# Mutating an antibody Fv against an Xre/MbcA/ParS-like antitoxin

The target is the Antitoxin Xre/MbcA/ParS-like toxin-binding domain-containing protein from Pseudomonadota.

Target sequence: MTSNEDITSLTALVQRMVDESGNPQGFDARAWLDHWLVSAVPALGGRRPLDVLKEPAGLDLLRGVLLNAQSGTFS

Starting Fv, numbered sequentially along each chain: VH: EVQLAESGGGLVQPGGSLRLSCAASGFTLSKFAMHWVRQVTGNGLEWVSTISGNGRTHYSDSVKGRFTVSRENAKNALFLQINGLRAGDTAVYYCARTFLFAGFGFDLWGRGTLVTVSS VL: DIQMTQSPSSLSASLGDRVTITCRASQTINDNLNWYQQKPGKAPKLLIYGASNPGIGVPSRFSGSGSGTDFTLTISSLQPEDFATYYCQQSYDLTPWTFGQGTRLEIK

The two are predicted to dock like this:
């Protein structure tokens, strides 16, 4: 189900988004992601990202949620 | 190297207008939600306005209809048009950036620009 | 709108003291609470995010705790550069963002 490849891909995305802030020092992308994966996320209807990751196209959905949240798309 | 720099403040009469600017360097402004926050001398911070990466805007009730936030991506700059100014609008105006990975905290601020509305 | 109330409004303390500043939300905000430090003539600086996570470059003597409605910022051993005004901010309701009224920390 959840592959190490999916977690690696999401970690790389988080790190890239932090790098784009221009000040990435001291950030642990994997630790942040590990906490987020088990959090209730409103954009997912309160589901945990870890559970969403088990679904078809779950990785793509989670990438979209992170990118939208970063841009400040408040809905 | 990562910076925000405000300008355009000054002394203005009640009912007057100013256009505040905020130049960003070291990051692409349109990838972040950007804010205007003001601070009356000796008082606390008040959120004023937000523009998201997709261009959607939000305003506090105290400024709706008088203030307009905008962004020019080619200039990597944020603007606030402030109209119908009142004594209560006298403040230092900051631009600030939200960062998802800092709890949606404002992780980068400019030094601010002072707006004084004469009585 | 979510109101944020800080206590105390001002505080005098000596170098090396343990200092505690509190922040109360008018409704639950889970852990969506940020703390800022502001020195005179300067912009605020993000100090703590998500109630308990230190910002970039923040000394370990700063810690945050709490959830729900009651939150605390603690400075374990006060240093000269810590004399500033501290603000909390909720990030639960994102428009409007609301800040506490501030706590001014002064040298005794």
């Amino acid at each position: 189900m959840t592959s190490n490849e999916d977690i690696t891909s999401l970690t790389a995305l988080v790190q890239r988004m932090v790098d784009e802030s221009g000040n990435p020092q001291g950030f642990d992308a994997r630790a942040w992601l590990d906490h987020w994966l088990v959090s209730a996320v409103p954009a997912l209807g309160g589901r945990r990202p870890l559970d969403v990751l088990k679904e078809p196209a779950g990785l793509d959905l989670l990438r979209g949620v992170l990118l939208n949240a970063q841009s400040g798309t408040f809905s | 190297e990562v910076q925000l720099a405000e300008s355009g403040g000054g002394l203005v009469q009640p009912g007057g207008s100013l256009r505040l600017s905020c130049a960003a360097s070291g990051f692409t402004l349109s990838k972040f939600a950007m804010h205007w926050v003001r601070q009356v001398t000796g008082n606390g911070l008040e959120w004023v306005s937000t523009i998201s990466g997709n261009g959607r805007t939000h305003y506090s009730d105290s400024v709706k209809g008088r203030f307009t936030v905008s962004r020019e991506n080619a200039k990597n700059a944020l603007f606030l048009q402030i109209n119908g100014l009142r004594a209560g609008d006298t403040a230092v105006y900051y631009c600030a950036r939200t960062f998802l990975f800092a709890g949606f905290g404002f992780d980068l601020w400019g030094r601010g620009t002072l707006v004084t509305v004469s009585s | 709108d979510i109101q944020m109330t800080q206590s105390p409004s001002s505080l005098s303390a000596s170098l090396g003291d343990r200092v505690t500043i509190t922040c109360r939300a008018s409704q639950t905000i889970n852990d969506n609470l940020n703390w800022y430090q502001q020195k005179p003539g300067k912009a605020p600086k993000l100090l703590i995010y998500g109630a308990s996570n230190p910002g970039i470059g923040v000394p370990s003597r700063f810690s945050g705790s709490g959830s729900g409605t009651d939150f605390t910022l603690t400075i374990s051993s006060l240093q000269p550069e810590d004399f500033a005004t501290y603000y909390c901010q909720q990030s639960y309701d994102l428009t409007p963002w609301t800040f506490g009224q501030g706590t001014r920390l002064e040298i005794k």

All structures and outcomes here are computed predictions, untested by experiment.

## Design 1: heavy G to A at position 26, G to L at 53, L to F at 100

With these mutations, the binder is predicted to hold the target less firmly. Heavy L53 rests against target Q70 and S71 but lacks the backbone hydrogen bond that glycine makes with S71. Heavy F100 keeps leucine's contacts with target W32, A69 and Q70 and adds a backbone bond to Q70, while heavy A26 stays peripheral. Heavy K31 and F32 lose some packing. The cost cannot be assigned to one mutation, and the start remains the running best.

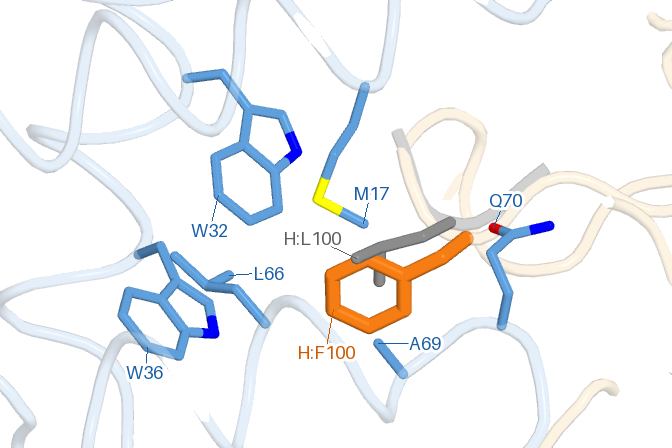
Heavy L to F at position 100, with the old side chain gray, the new one orange and target residues, including W32, A69 and Q70, blue. Each close-up shows one of several predicted models, with close polar atoms joined by dashes; the discussion ignores those that don't recur across predictions.

## Design 2: heavy G to L at position 53, F to S at 101; light L to I at 94

Computationally, this binder compares very unfavorably with the running best. It cannot be placed reliably on the target, so only the old contacts offer clues. Heavy F101 sits against a hydrophobic patch of target V14, M17, V18, F27 and W32, which a small, polar serine would probably cover poorly. The other mutations may contribute, since heavy G53 bonds to target S71 and light L94 meets target F74.

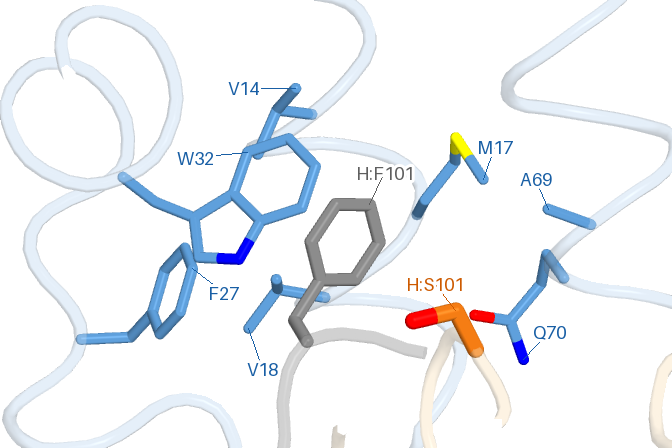
Heavy F to S at position 101, overlaid on the earlier pose near target V14, M17, V18, F27 and W32.

## Design 3: heavy F to D at position 32

Aspartate here moves predicted binding in no clear direction. Heavy F32 lies against target S21 and Q70, whereas D32 hydrogen-bonds to Q70. Heavy T98 gains a backbone bond to target Q70 and heavy F104 reaches target F74, but heavy K31 loses its packing against target E20. Gains and losses appear to cancel, and phenylalanine stays.

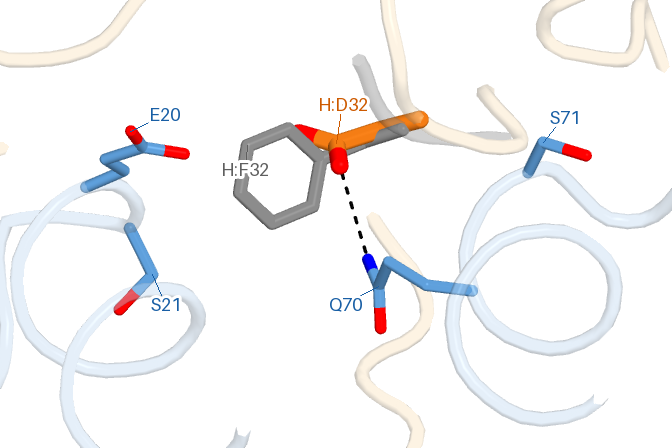
Heavy F to D at position 32, beside target E20, S21, Q70 and S71.

## Design 4: heavy L to H at position 100

Histidine at this position yields a looser predicted binder. Like leucine, it contacts target W32, A69 and Q70, and it adds a backbone hydrogen bond to Q70. The contacts alone do not explain the decline, though a polar ring may suit this partly hydrophobic surface less well.

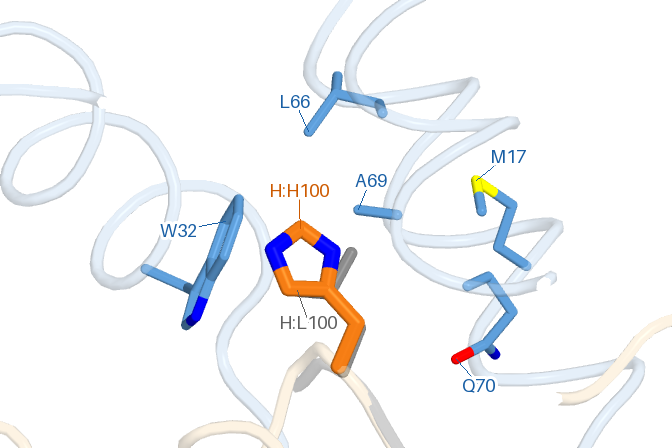
Heavy L to H at position 100, near target W32, A69 and Q70.

## Design 5: heavy G to K at position 26

The lysine mutant should bind the target much as the running best does. Heavy G26 only grazes target G22, and K26 finds no lasting partner. A charge with nothing to pair with seems to add little, and it is not kept.

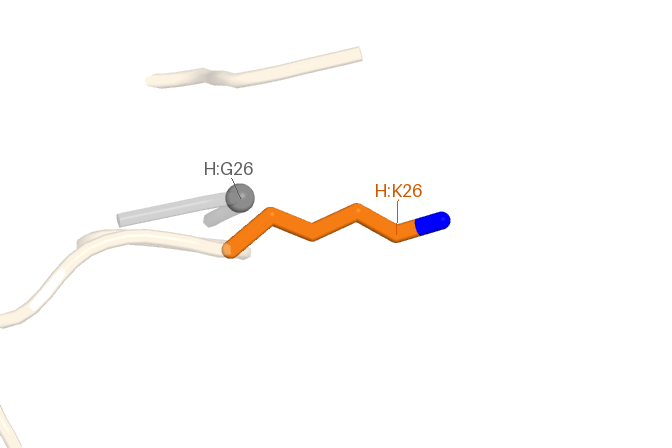
Heavy G to K at position 26, with no target residue near enough to draw.

## Design 6: heavy T to V at position 98

With valine here, the binder is predicted to hold the target more firmly. Heavy T98, in CDR-H3, hardly reaches target Q70, while V98 makes a backbone hydrogen bond to it. Valine replaces threonine's hydroxyl with a methyl group, so its side chain cannot supply that bond and presumably helps by settling the loop. This design becomes the running best.

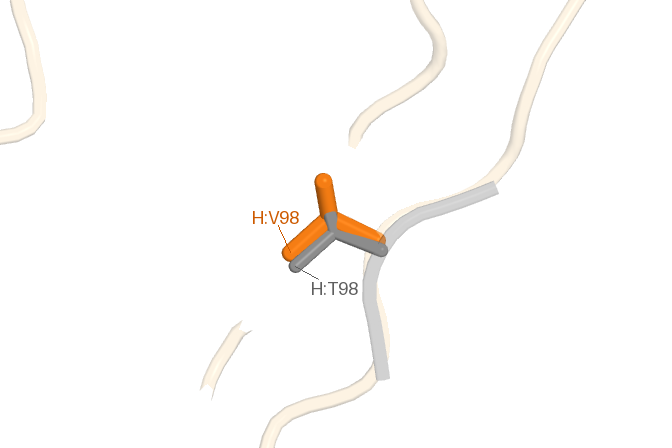
Heavy T to V at position 98, with no target residue within drawing range.

## Design 7: heavy A to I at position 33, R to L at 97; light L to S at 94

In the computation, this binder fares far worse than the running best. No dependable complex emerges. Leucine cannot reproduce the hydrogen bond from heavy R97 to the backbone of target S21. Heavy I33 may also crowd target Q70 to G72, and light S94 offers target F74 less hydrophobic surface. Any of these could matter.

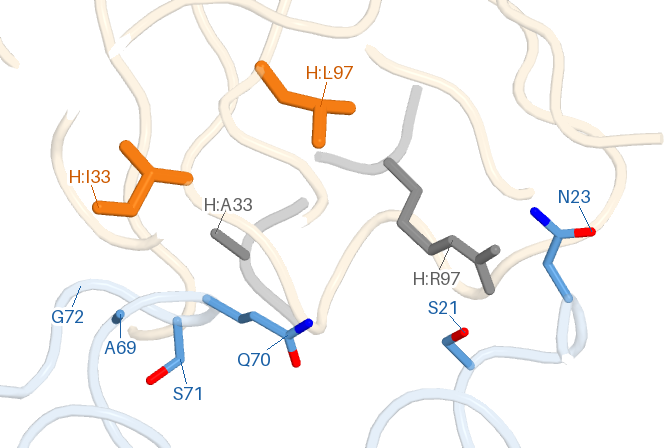
Heavy A to I at position 33 and R to L at 97, near target S21, Q70, S71 and G72.

## Design 8: heavy F to D at position 27

This mutation sends predicted binding sharply downward. Both residues merely brush target E20 and S21, yet packing disappears elsewhere: heavy V2 against target G22, heavy F32 against target E20, and heavy R97 against target S21. Heavy F27 likely supports CDR-H1 from within, a role poorly suited to a charged side chain.

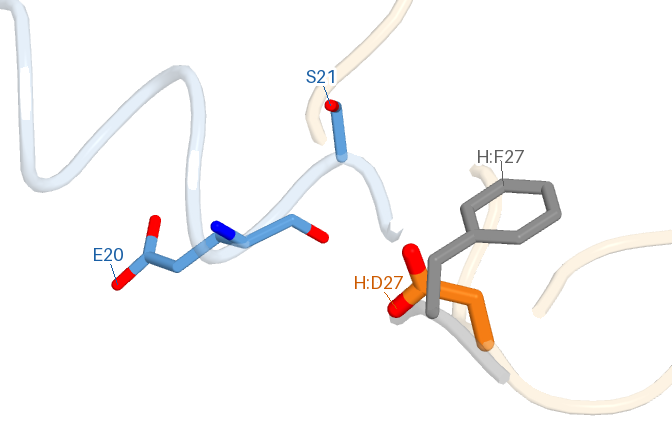
Heavy F to D at position 27, beside target E20 and S21.

## Design 9: heavy N to D at position 54

This CDR-H2 mutation yields a binder predicted to be about equivalent to the running best. Heavy N54 skims target T73, and the similarly shaped D54 sits more closely against it. The closer contact brings no clear benefit, so the running best keeps asparagine.

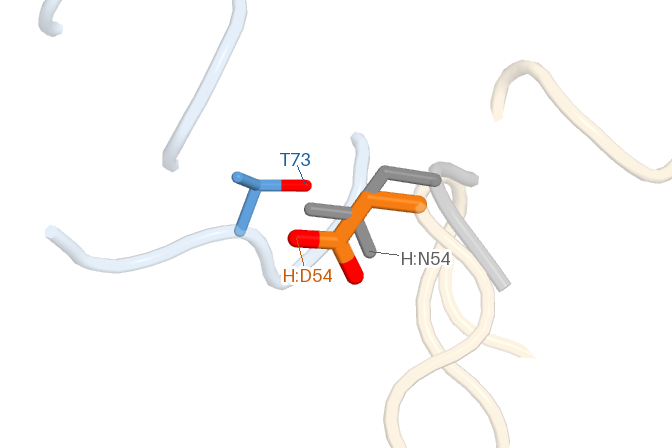
Heavy N to D at position 54, next to target T73.

## Design 10: heavy A to G at position 33, F to N at 99

The double mutant should bind the target more avidly than the running best, according to the prediction. Where heavy A33 makes only glancing contact, G33 forms backbone-to-backbone hydrogen bonds with target Q70 and S71. Removing the methyl group plausibly lets the main chains approach.

Heavy N99 trades phenylalanine's packing against target V18, S21 and Q70 for a hydrogen bond to Q70. Heavy F101 now reaches target Q70 too, although heavy V98 loses its bond there. Neither mutation is tested alone, and both enter the running best.

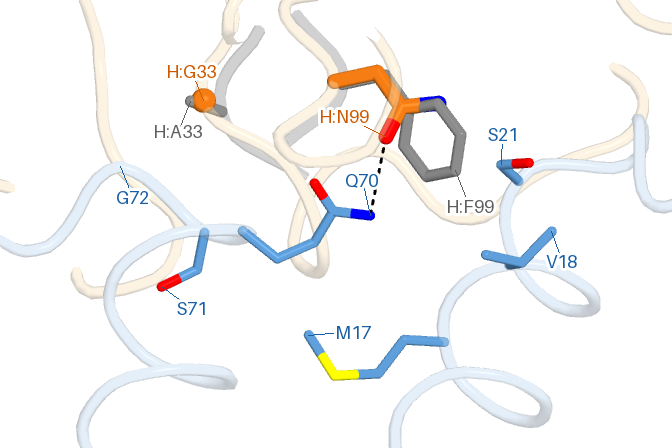
Heavy F to N at position 99 and A to G at 33, near target V18, S21, Q70 and S71.

## Design 11: heavy S to L at position 52, R to L at 97, F to I at 104

With these mutations, the binder is expected to hold the target far less firmly. Its position on the target becomes uncertain. In the running best, heavy S52 meets target G72, heavy R97 bonds to target S21, and heavy F104 lies against target A69. The loss of arginine is shared with design 7, which makes it a suspect without isolating it.

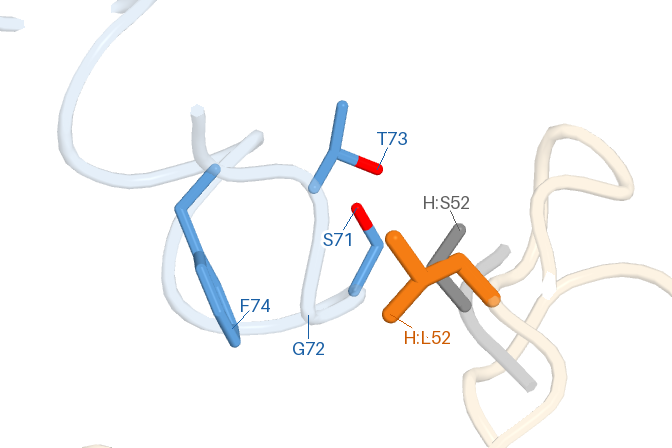
Heavy S to L at position 52, overlaid on the earlier pose beside target S71 to F74.

## Design 12: heavy G to L at position 33, S to H at 52

Computationally, the binder carrying this pair binds much less favorably than the running best. Heavy L33 presses against target S71 and G72, keeping the backbone bond with Q70 but losing that with S71. Heavy H52 adds a bond to the backbone of target G72, yet heavy N99 loses its bond to target Q70 and heavy F101 its packing there. The added bulk may wedge the surfaces apart.

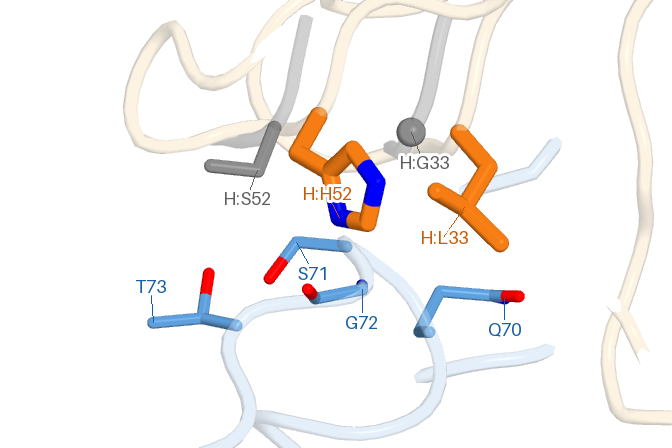
Heavy G to L at position 33 and S to H at 52, beside target Q70 to T73.

## Design 13: light N to R at position 30

Predicted binding shows no real shift with arginine here. Neither side chain at this CDR-L1 position engages the target consistently, which probably explains the indifference. The mutation is not carried forward.

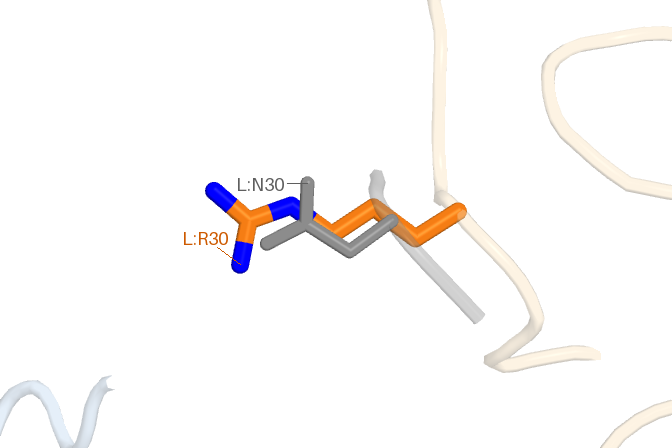
Light N to R at position 30, with no target residue close enough to show.

## Design 14: heavy F to M at position 27, N to R at 54, L to M at 100

Together, these mutations yield a much looser predicted binder. Heavy M27 loses a faint contact with target E20, and heavy R54 bonds to target N68 instead of resting against T73. Heavy M100 preserves leucine's contacts, while heavy F104 loses its packing against target A69. Design 8 suggests that removing the heavy F27 ring contributes, though the effects cannot be separated.

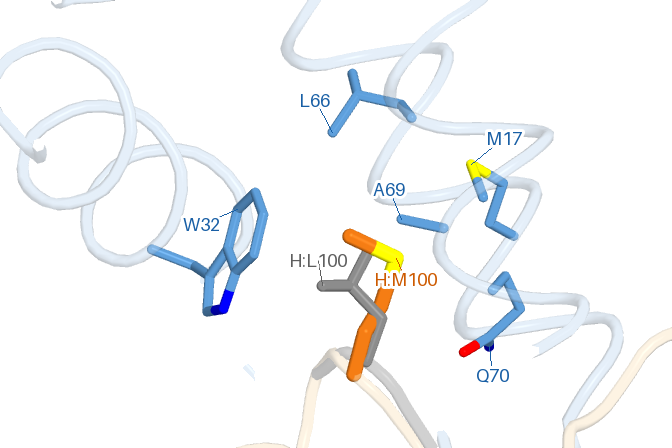
Heavy L to M at position 100, near target W32, A69 and Q70.

## Design 15: heavy G to A at position 33, L to V at 100, F to L at 101

This mutant is expected to bind far less avidly than the running best. Heavy A33 loses the backbone bond with target S71, and the shorter heavy V100 no longer reaches target W32. Heavy L101 still covers the hydrophobic patch and gains a backbone bond to target W32, but loses target Q70. Mutations that look conservative may add up to a poor fit.

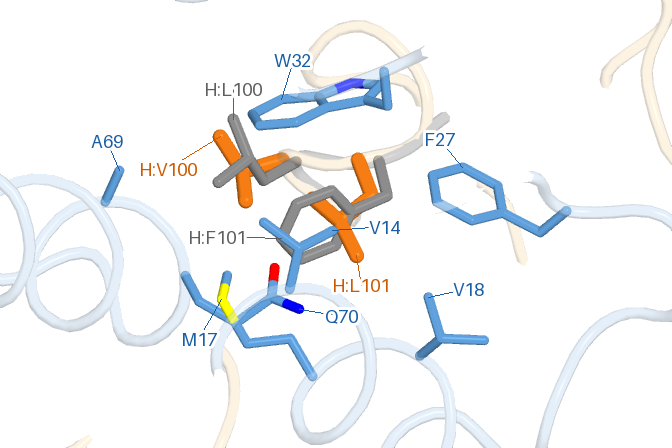
Heavy F to L at position 101 and L to V at 100, near target M17, F27, W32 and Q70.

## Design 16: heavy R to Y at position 97

With tyrosine here, the modelled binder holds the target far less firmly. No trustworthy bound arrangement is found, and this time a single mutation is responsible. Heavy R97 lies along target S21 and hydrogen-bonds to its backbone. A rigid ring probably cannot match arginine's flexible reach and hydrogen-bonding tip.

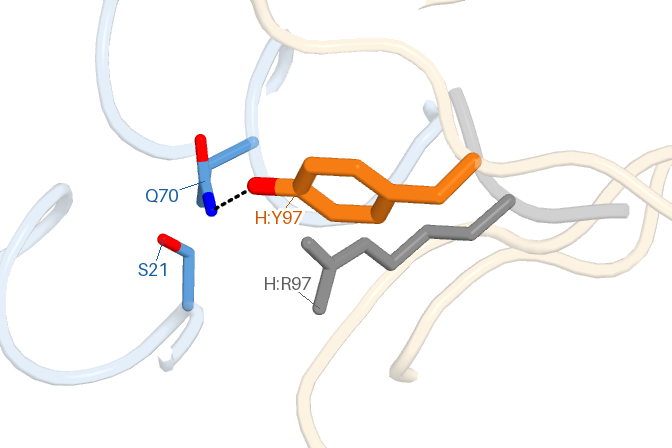
Heavy R to Y at position 97, beside target S21 and Q70.

## Design 17: heavy N to D at position 54; light S to A at 91, P to S at 96

Computationally, this binder compares favorably with the running best. Heavy D54 keeps asparagine's contact with target T73, and neither light position has a stable target contact before or after. Heavy F104, however, gains packing against target F74. Since heavy D54 alone is neutral in an earlier background, the CDR-L3 mutations may help by repositioning CDR-H3, but no design isolates them. All three are kept.

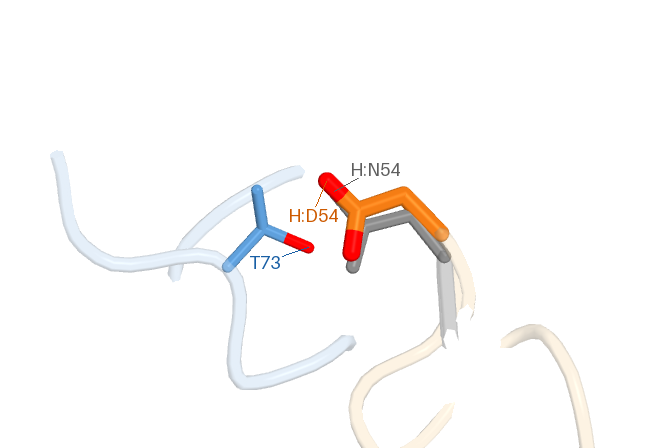
Heavy N to D at position 54, alongside target T73.

## The accumulated mutations

Design 17 is the best overall, with predicted binding far better than the start. Its heavy chain carries A to G at position 33, N to D at 54, T to V at 98 and F to N at 99. Its light chain carries S to A at position 91 and P to S at 96.

Final sequence: VH: EVQLAESGGGLVQPGGSLRLSCAASGFTLSKFGMHWVRQVTGNGLEWVSTISGDGRTHYSDSVKGRFTVSRENAKNALFLQINGLRAGDTAVYYCARVNLFAGFGFDLWGRGTLVTVSS VL: DIQMTQSPSSLSASLGDRVTITCRASQTINDNLNWYQQKPGKAPKLLIYGASNPGIGVPSRFSGSGSGTDFTLTISSLQPEDFATYYCQQAYDLTSWTFGQGTRLEIK

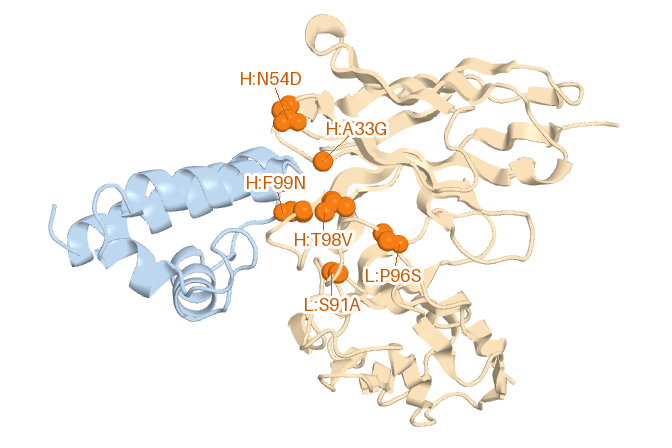
The final complex, with the target pale blue, the binder pale orange and side chains that differ from the start as orange spheres.

## What this target wants from a binder

The predictions favor hydrophobic CDR-H3 side chains: aromatic heavy F101 against target V14, M17, V18, F27 and W32, heavy L100 against target W32 and A69, and heavy F104 joining light L94 at target F74.

Around target Q70 to G72, they favor small or polar residues. Heavy G33 and G53 make backbone hydrogen bonds, heavy S52 fits beside target G72, and heavy N99 bonds to target Q70. Heavy R97 supplies a long hydrogen-bond donor for target S21, and heavy K31 forms a salt bridge with target E20. Heavy F27 and V98 appear to support the loops.

The predictions argue against bulk at heavy 33 and 52, histidine at heavy 100, and replacing heavy F27 or R97. They also show that an added hydrogen bond does not guarantee a gain, so judge each mutation by its neighbors' contacts as well as its own.